A surface that mixes exposed aromatic and aliphatic side chains with open backbone and acidic groups poses an awkward chemical problem: a binder must cover the greasy parts without leaving the polar ones stranded from water. The site examined here, on a NAC domain-containing protein from Solanum, was of this kind, and the binder was a helical miniprotein of 76 residues. All structures and changes in binding reported here were computed by a model, not observed.

Target sequence: MALSTYEYDRQWKNILPIGFHFVPTDEELDMYLKLKGSNGYIPPGIFTDLDIYEYEPHQLSGFAEKHWNGRMYFFTLSKKKFGNGNKIARNLHSGKGYWKSTQARKDIAKTNNTIGTKTPLAYFKSSPNNSKGKKTSWLMSEYRFPTNSPLLNNEVCKLFI

Starting binder: SSDEEVVKALEKFLKELEKKGDVSDEALNSFKKLIQLFKNTKNKDFKKFLILILIQFLTQFGFSSDEIEFVKKYIN

Structure prediction before any mutation:
Amino acid sequence: MALSTYEYDRQWKNILPIGFHFVPTDEELDMYLKLKGSNGYIPPGIFTDLDIYEYEPHQLSGFAEKHWNGRMYFFTLSKKKFGNGNKIARNLHSGKGYWKSTQARKDIAKTNNTIGTKTPLAYFKSSPNNSKGKKTSWLMSEYRFPTNSPLLNNEVCKLFI
Amino acid sequence: SSDEEVVKALEKFLKELEKKGDVSDEALNSFKKLIQLFKNTKNKDFKKFLILILIQFLTQFGFSSDEIEFVKKYIN
């Protein structure tokens, strides 16, 4: 009997061997992001669709279905500010903190004439006494692939501490 | 690449993994089951997702990007 799409989504993880480590390369994460962008659907279990800017990083673990080698993976949409999203808003909607780049954005190796990007980020927690905020131990690798939308980017966000 | 062509390529990789001798029986069985799930699903998006998982499996067991290029083309 063929399973429904929902049942496939829940059961495919049971096939993975004990000790399988989901540690995709930058190129593999770019492929997942492109697949998400073209189809709008990736089975749940590794990636969680979430607006990560609604939450502080410590809250995100409650939404991830599984921590993969100490990492959590989220698909999120982010606003474009200057064309292809080079200047995007990374402040939490609450104002409690923000993500700041720690290294220059890097192009990922080209696949099918399209280039995704990776940006390493660190979380800074804001306070009334320090407008620049305090750097925390929370890190993110933000993988971005431009969309045809003038307003939004598709992103995969790999979070770890 | 057709579904049949990519399955043939994956089955060849399975035989190579069996010959390596350092891949556990659990890992080999999982690879077999992933191929079977690919064959049994009709959903093209899920097939592409399964191919991405299989590519990661092959990469983790030492196959180069050049060696798996044919399988990667299924996604595009």

The binder's second helix lay along the target's I15 and P17, while its third ran from Y8 and W12 to the loop bearing F20, H21 and F22. Each candidate was compared with the baseline, the best design up to that point.

The first candidate carried F49E, in the third helix, where the binder's phenylalanine rested against the target's W12, Y32 and P43. Placed in the baseline, the swap shifted predicted binding unfavorably and was dropped. The model could not position the binder reliably, probably because a carboxylate is costly to bury among nonpolar rings.

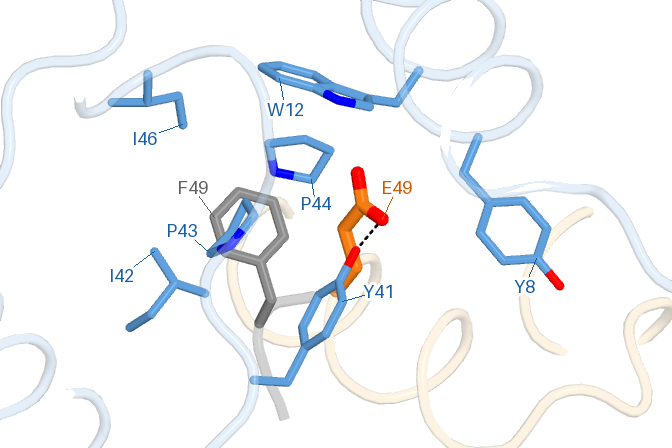
F49E near the target's Y8, W12 and P43, with the old side chain in gray, the new one in orange and target residues in blue. Only one of the repeated predictions is pictured each time, with dashes for its possible hydrogen bonds; a bond that most other predictions lack is treated as absent in the text.

Further along that helix, Q56E altered a glutamine that touched the target's F22 and E28. The swap essentially left predicted binding as it was, and the baseline stood. The glutamate still met F22 but brought a like charge close to E28, a repulsion that apparently mattered little.

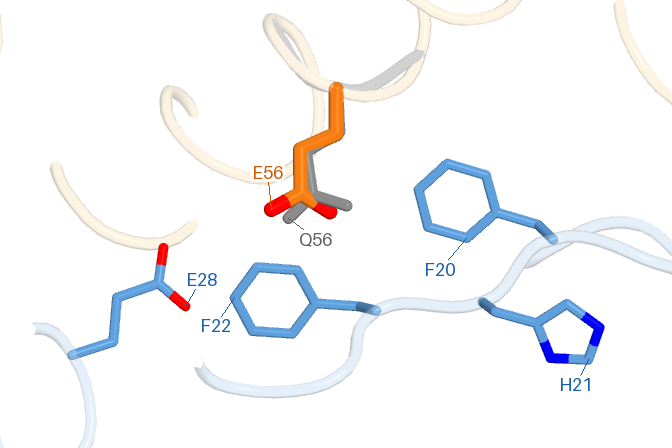
Q56E beside the target's F20, F22 and E28, with the old binder laid onto the new pose.

N76D changed the binder's C-terminal residue, which had no lasting contact with the target. The variant roughly kept its predicted affinity and was not adopted. The aspartate was equally detached, so its charge presumably had little to act on.

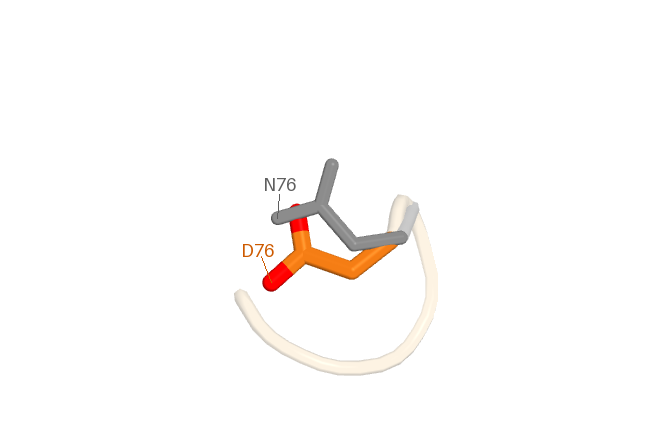
N76D, with the old binder laid onto the new pose and no target residue near enough to draw.

F49D replaced the ring lying against the target's W12, Y32 and P43 with aspartate. This variant showed poorer predicted binding and was discarded. As with glutamate, no dependable pose emerged, suggesting that the hydrophobic patch suited neither length of acid.

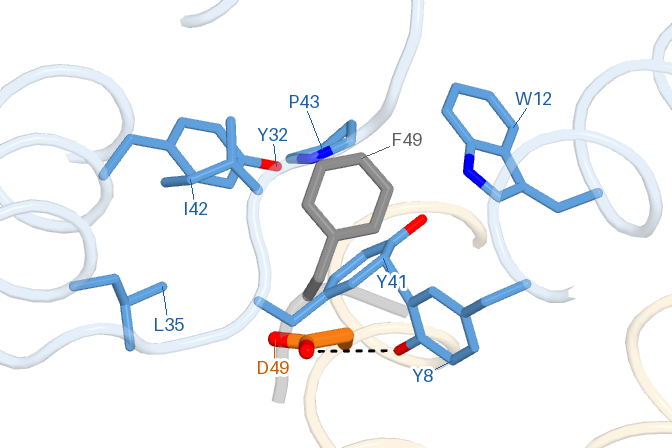
F49D among the target's W12, Y32 and P43.

Q60N shortened a third-helix residue that leaned on the target's F20 and hydrogen-bonded to the backbone of H21. Its predicted effect on binding was highly favorable, and the candidate became the baseline. The asparagine kept F20 but lost the hydrogen bond, while the binder's F46 picked up the target's P44. A shorter amide may have let the helix settle better, although these contacts hardly explained so large a gain.

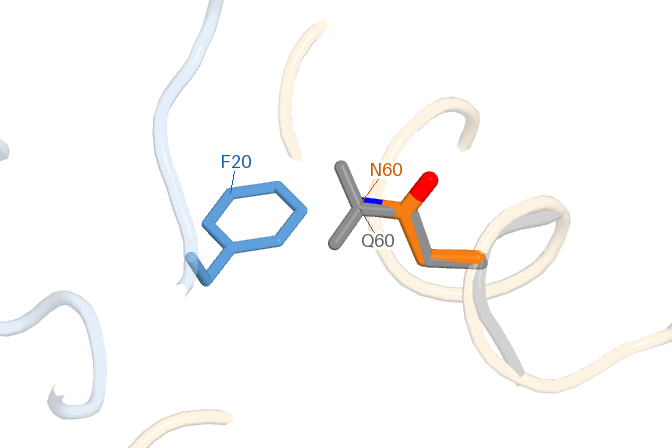
Q60N next to the target's F20, with the old binder laid onto the new pose.

The next candidate combined F49L and F57I. The binder's F49 now touched the target's W12, F22, P43 and I46, and its F57 covered P17 and F20. Against the baseline, predicted binding was far weaker, and the pair was rejected. The pose became uncertain. Both swaps traded a ring for a smaller aliphatic group, perhaps leaving the interface underfilled, but this candidate alone could not apportion the loss.

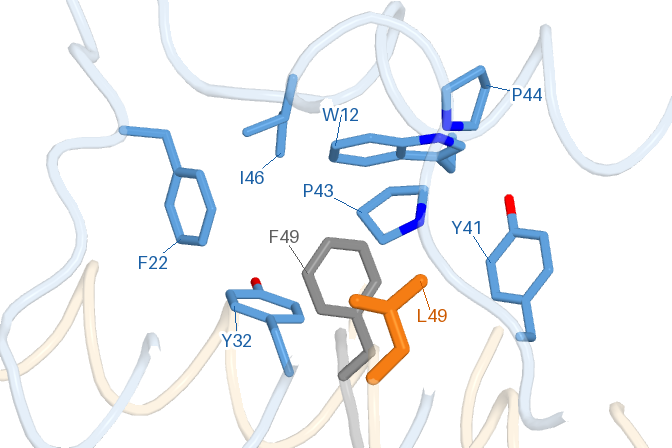
F49L, one of the paired swaps, with the target's W12, F22, P43 and I46.

S30H and F46R were also made together. The second-helix serine hydrogen-bonded to the backbone of the target's I15 and touched I15 and P17, while the third-helix phenylalanine met W12 and P44. Placed in the baseline, they shifted predicted binding very unfavorably and were set aside. No credible pose remained. Histidine might have crowded the backbone, or arginine brought charge onto a nonpolar surface; the two effects could not be separated.

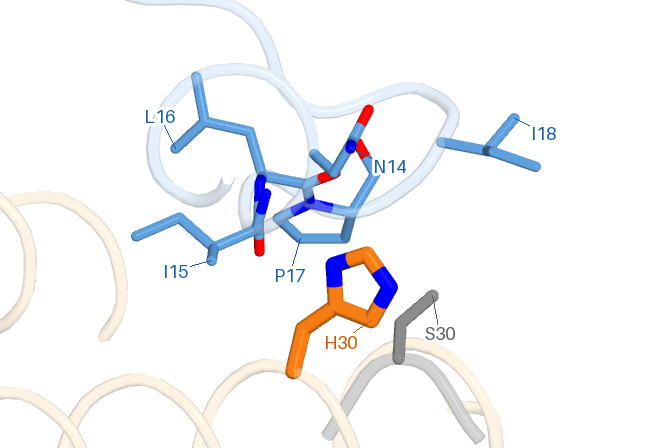
S30H, one of the paired swaps, beside the target's I15, L16 and P17.

A27L enlarged a second-helix alanine that touched the target's P17. In essence, this left predicted binding where it had been, and alanine was retained. Leucine reached only the same proline, and the binder's N60 slipped off the target's F20. The added bulk seemed to find nothing new to cover.

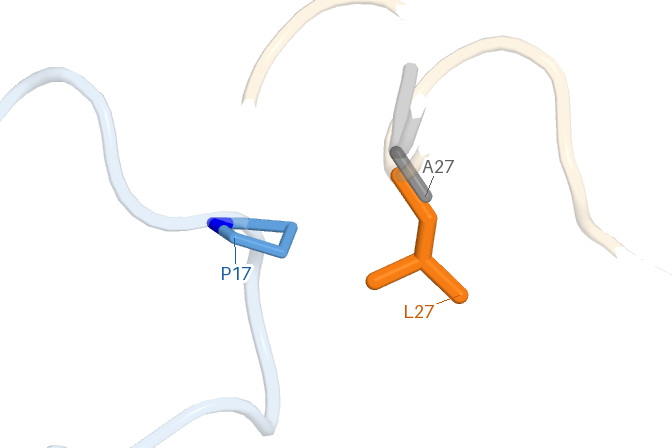
A27L against the target's P17.

Q56Y replaced a glutamine that, in this baseline, touched the target's F22 and hydrogen-bonded to the backbone of V23. The variant lost much of its predicted affinity and was abandoned. The model offered no trustworthy arrangement. A rigid ring probably fitted poorly where a slender, flexible side chain had reached the backbone.

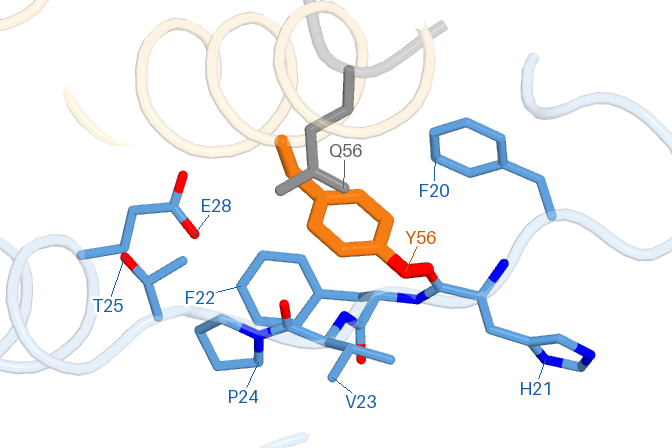
Q56Y near the target's F22, V23 and E28.

F57I was then made alone, at the ring covering the target's P17 and F20. The variant showed better predicted binding and became the baseline. Isoleucine kept both contacts, although the binder's S30 no longer packed against the target's I15. A branched aliphatic group may simply have fitted this spot more closely. The result also implicated F49L, alone or in combination, in the earlier loss with that pair.

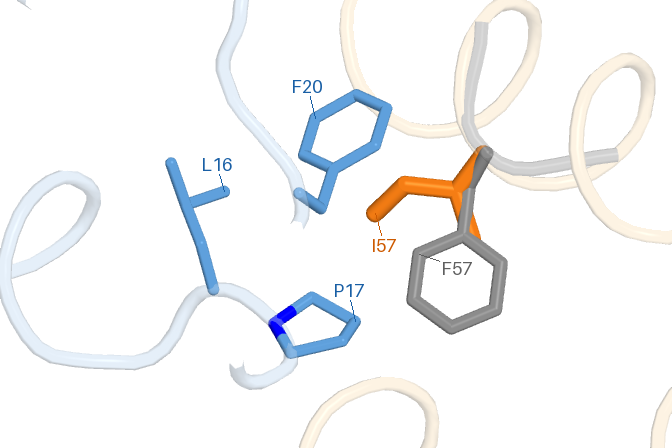
F57I with the target's L16, P17 and F20.

D45K reversed the charge of a residue early in the third helix that rested on the target's Y41. The computed effect on binding was strongly unfavorable, so aspartate stayed. Lysine moved to the target's N39 and G40, hydrogen-bonding to the N39 backbone. The binder's F46 exchanged the target's P44 for Y8 and Y41, and its F49 and I53 both lost F22. The new hydrogen bond may have come at the price of packing further along the helix.

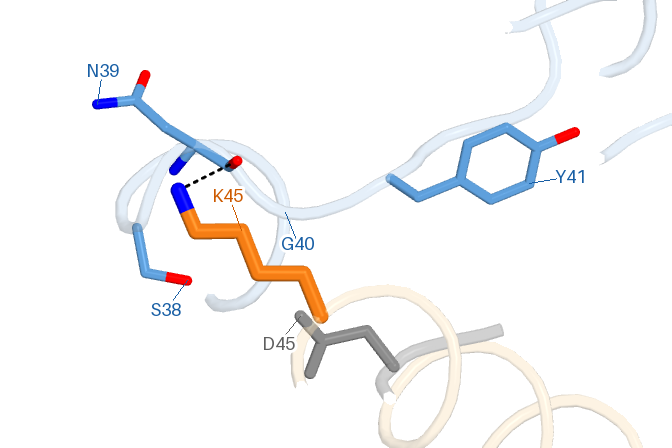
D45K beside the target's N39, G40 and Y41.

Another candidate joined L34T with Q56F. The second-helix leucine touched the target's I15, and the glutamine lay against F20 and F22 while bonding to the V23 backbone. Relative to the baseline, binding was predicted to be much weaker, and neither swap was kept. The binder could not be placed with confidence. The resemblance to Q56Y cast suspicion on the ring at 56, though a contribution from threonine could not be excluded.

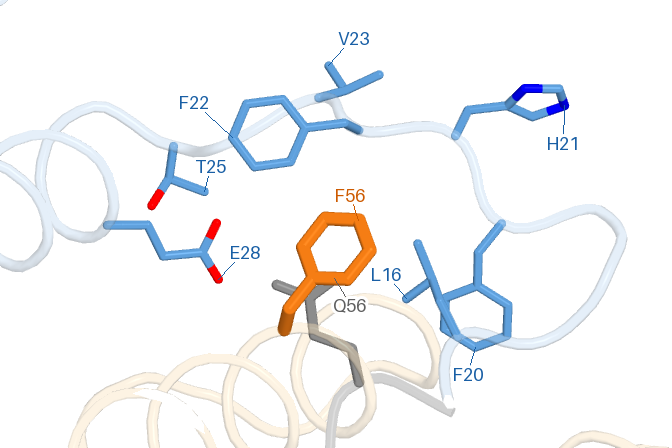
Q56F, one of the paired swaps, near the target's F20, F22 and V23.

L34F was paired with F46Q, changing the leucine on the target's I15 and the phenylalanine that then touched D9, W12 and P44. Introduced into the baseline, the swaps shifted predicted binding favorably, and both were carried forward. The pose moved: the binder's F34 spanned the target's W12, I15 and L16, while Q46 packed against Y8 and formed a hydrogen bond with it involving backbone. The binder's D45 and K48 reached the target's L35, and F49 gave up F22 and I46. The gain may have reflected this reseating as a whole, and neither swap could be credited alone.

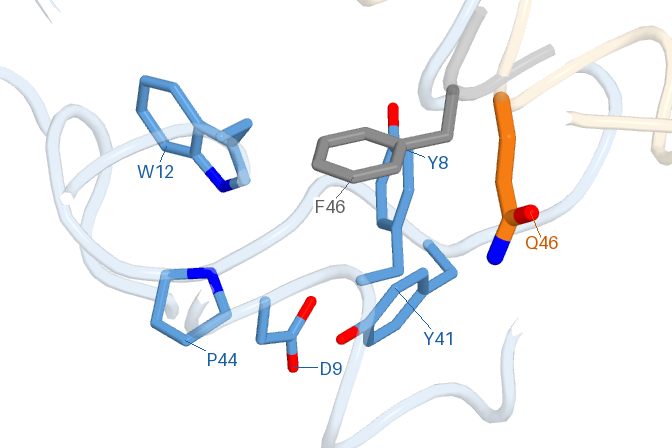
F46Q, one of the paired swaps, with the target's Y8, D9, W12 and P44.

I57V trimmed one carbon from the side chain on the target's P17 and F20. Its basic effect was to reduce predicted binding, and isoleucine was kept. Valine still reached both residues, but the binder's F34 lost the target's W12, despite some new contacts elsewhere. Taken with F57I, this suggested a preferred size, with valine too small and phenylalanine too bulky or the wrong shape.

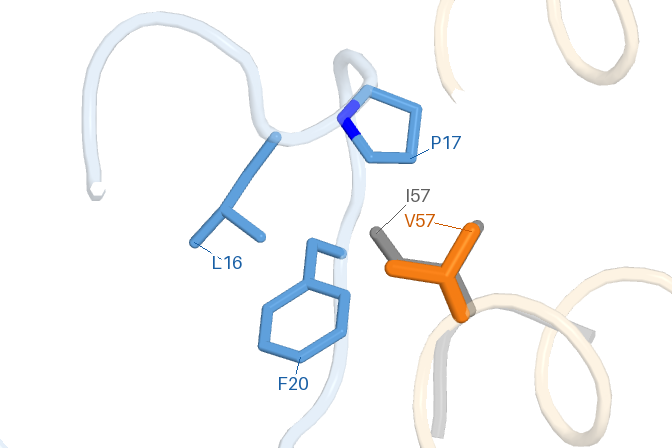
I57V with the target's L16, P17 and F20.

E26S shortened a second-helix glutamate that lay on the target's P17 and I18 and hydrogen-bonded to the I18 backbone. The variant approximately kept its predicted affinity, leaving the baseline in place. Serine only grazed those residues, and the binder's F34 lost W12 and L16, but its N40 and T41 gained the target's L3 and Y8, respectively. The gains may have offset the losses.

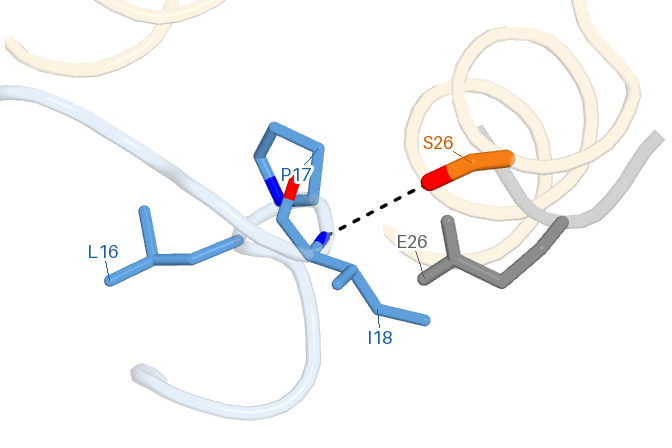
E26S beside the target's L16, P17 and I18.

N60Q restored the original glutamine in place of an asparagine that by now packed against the target's H21 and hydrogen-bonded to both its backbone and its side chain. The variant showed poorer predicted binding and was not retained. Glutamine kept the backbone bond but lost the side-chain bond and leaned on F20 instead, while the binder's F34 left W12 and L16. The shorter amide had thus been preferred in two settings, plausibly because it let the helix sit better against this loop.

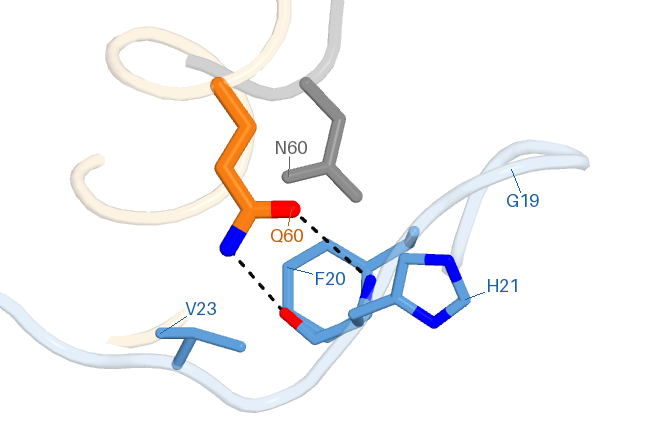
N60Q near the target's F20, H21 and V23.

D45F and F49H together altered the aspartate on the target's L35 and the phenylalanine nestled among Y8, W12, Y32, I42 and P43. Their predicted effect on binding was severely unfavorable, and both were dropped. No reliable pose was found. A more polar ring at 49 would be expected to suit that cluster poorly, but the added bulk at 45 could also have been responsible.

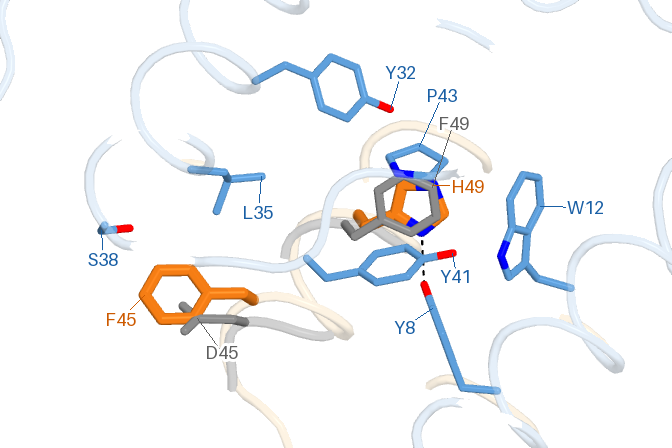
F49H and D45F with the target's W12, Y32, L35 and P43.

F34G removed the side chain that spanned the target's W12, I15 and L16. Compared with the baseline, predicted binding was about equivalent, and phenylalanine was kept. Glycine scarcely reached I15. The binder's S30, K33 and L37 lost interactions with that target residue, while I53 and I57 moved onto it. This repacking may have compensated, and it suggested that the ring at 34 was dispensable once Q46 was present.

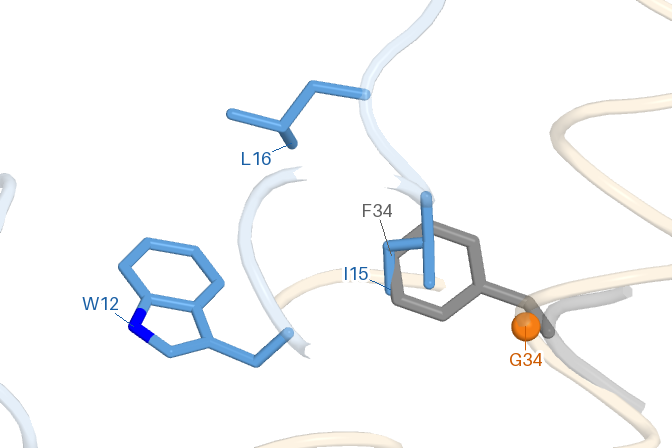
F34G beside the target's W12, I15 and L16.

The best design overall carried L34F, F46Q, F57I and Q60N. It was predicted to bind far better than the starting binder, with a confidently modelled interface.

Final binder: SSDEEVVKALEKFLKELEKKGDVSDEALNSFKKFIQLFKNTKNKDQKKFLILILIQILTNFGFSSDEIEFVKKYIN

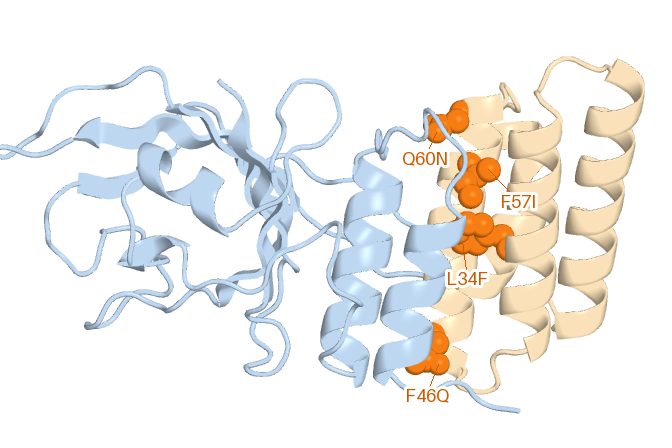
The whole final complex, with the target in pale blue, the binder in pale orange and the side chains that differ from the start as orange spheres.

The predictions favored a binder anchored by its third helix. At binder position 49 they favored phenylalanine, set among the target's Y8, W12, Y32, I42 and P43; every candidate that replaced it fared worse, although only the acids were tested alone. Position 57 was best served by isoleucine over the target's P17 and F20, and position 60 by the short amide of asparagine at H21. Position 56 suited a slender polar residue such as glutamine, able to reach the target's V23 backbone and E28. Glutamine at 46, against the target's Y8, was favored in company with phenylalanine at 34.

The second helix covered the target's I15 and P17 and appeared more forgiving at binder positions 26, 27 and 34, although the small serine at 30 was never changed in isolation. What the predictions chiefly disfavored on the binder was an acid at 49, an aromatic ring at 56, lysine at 45, and a side chain that was too short at 57 or too long at 60.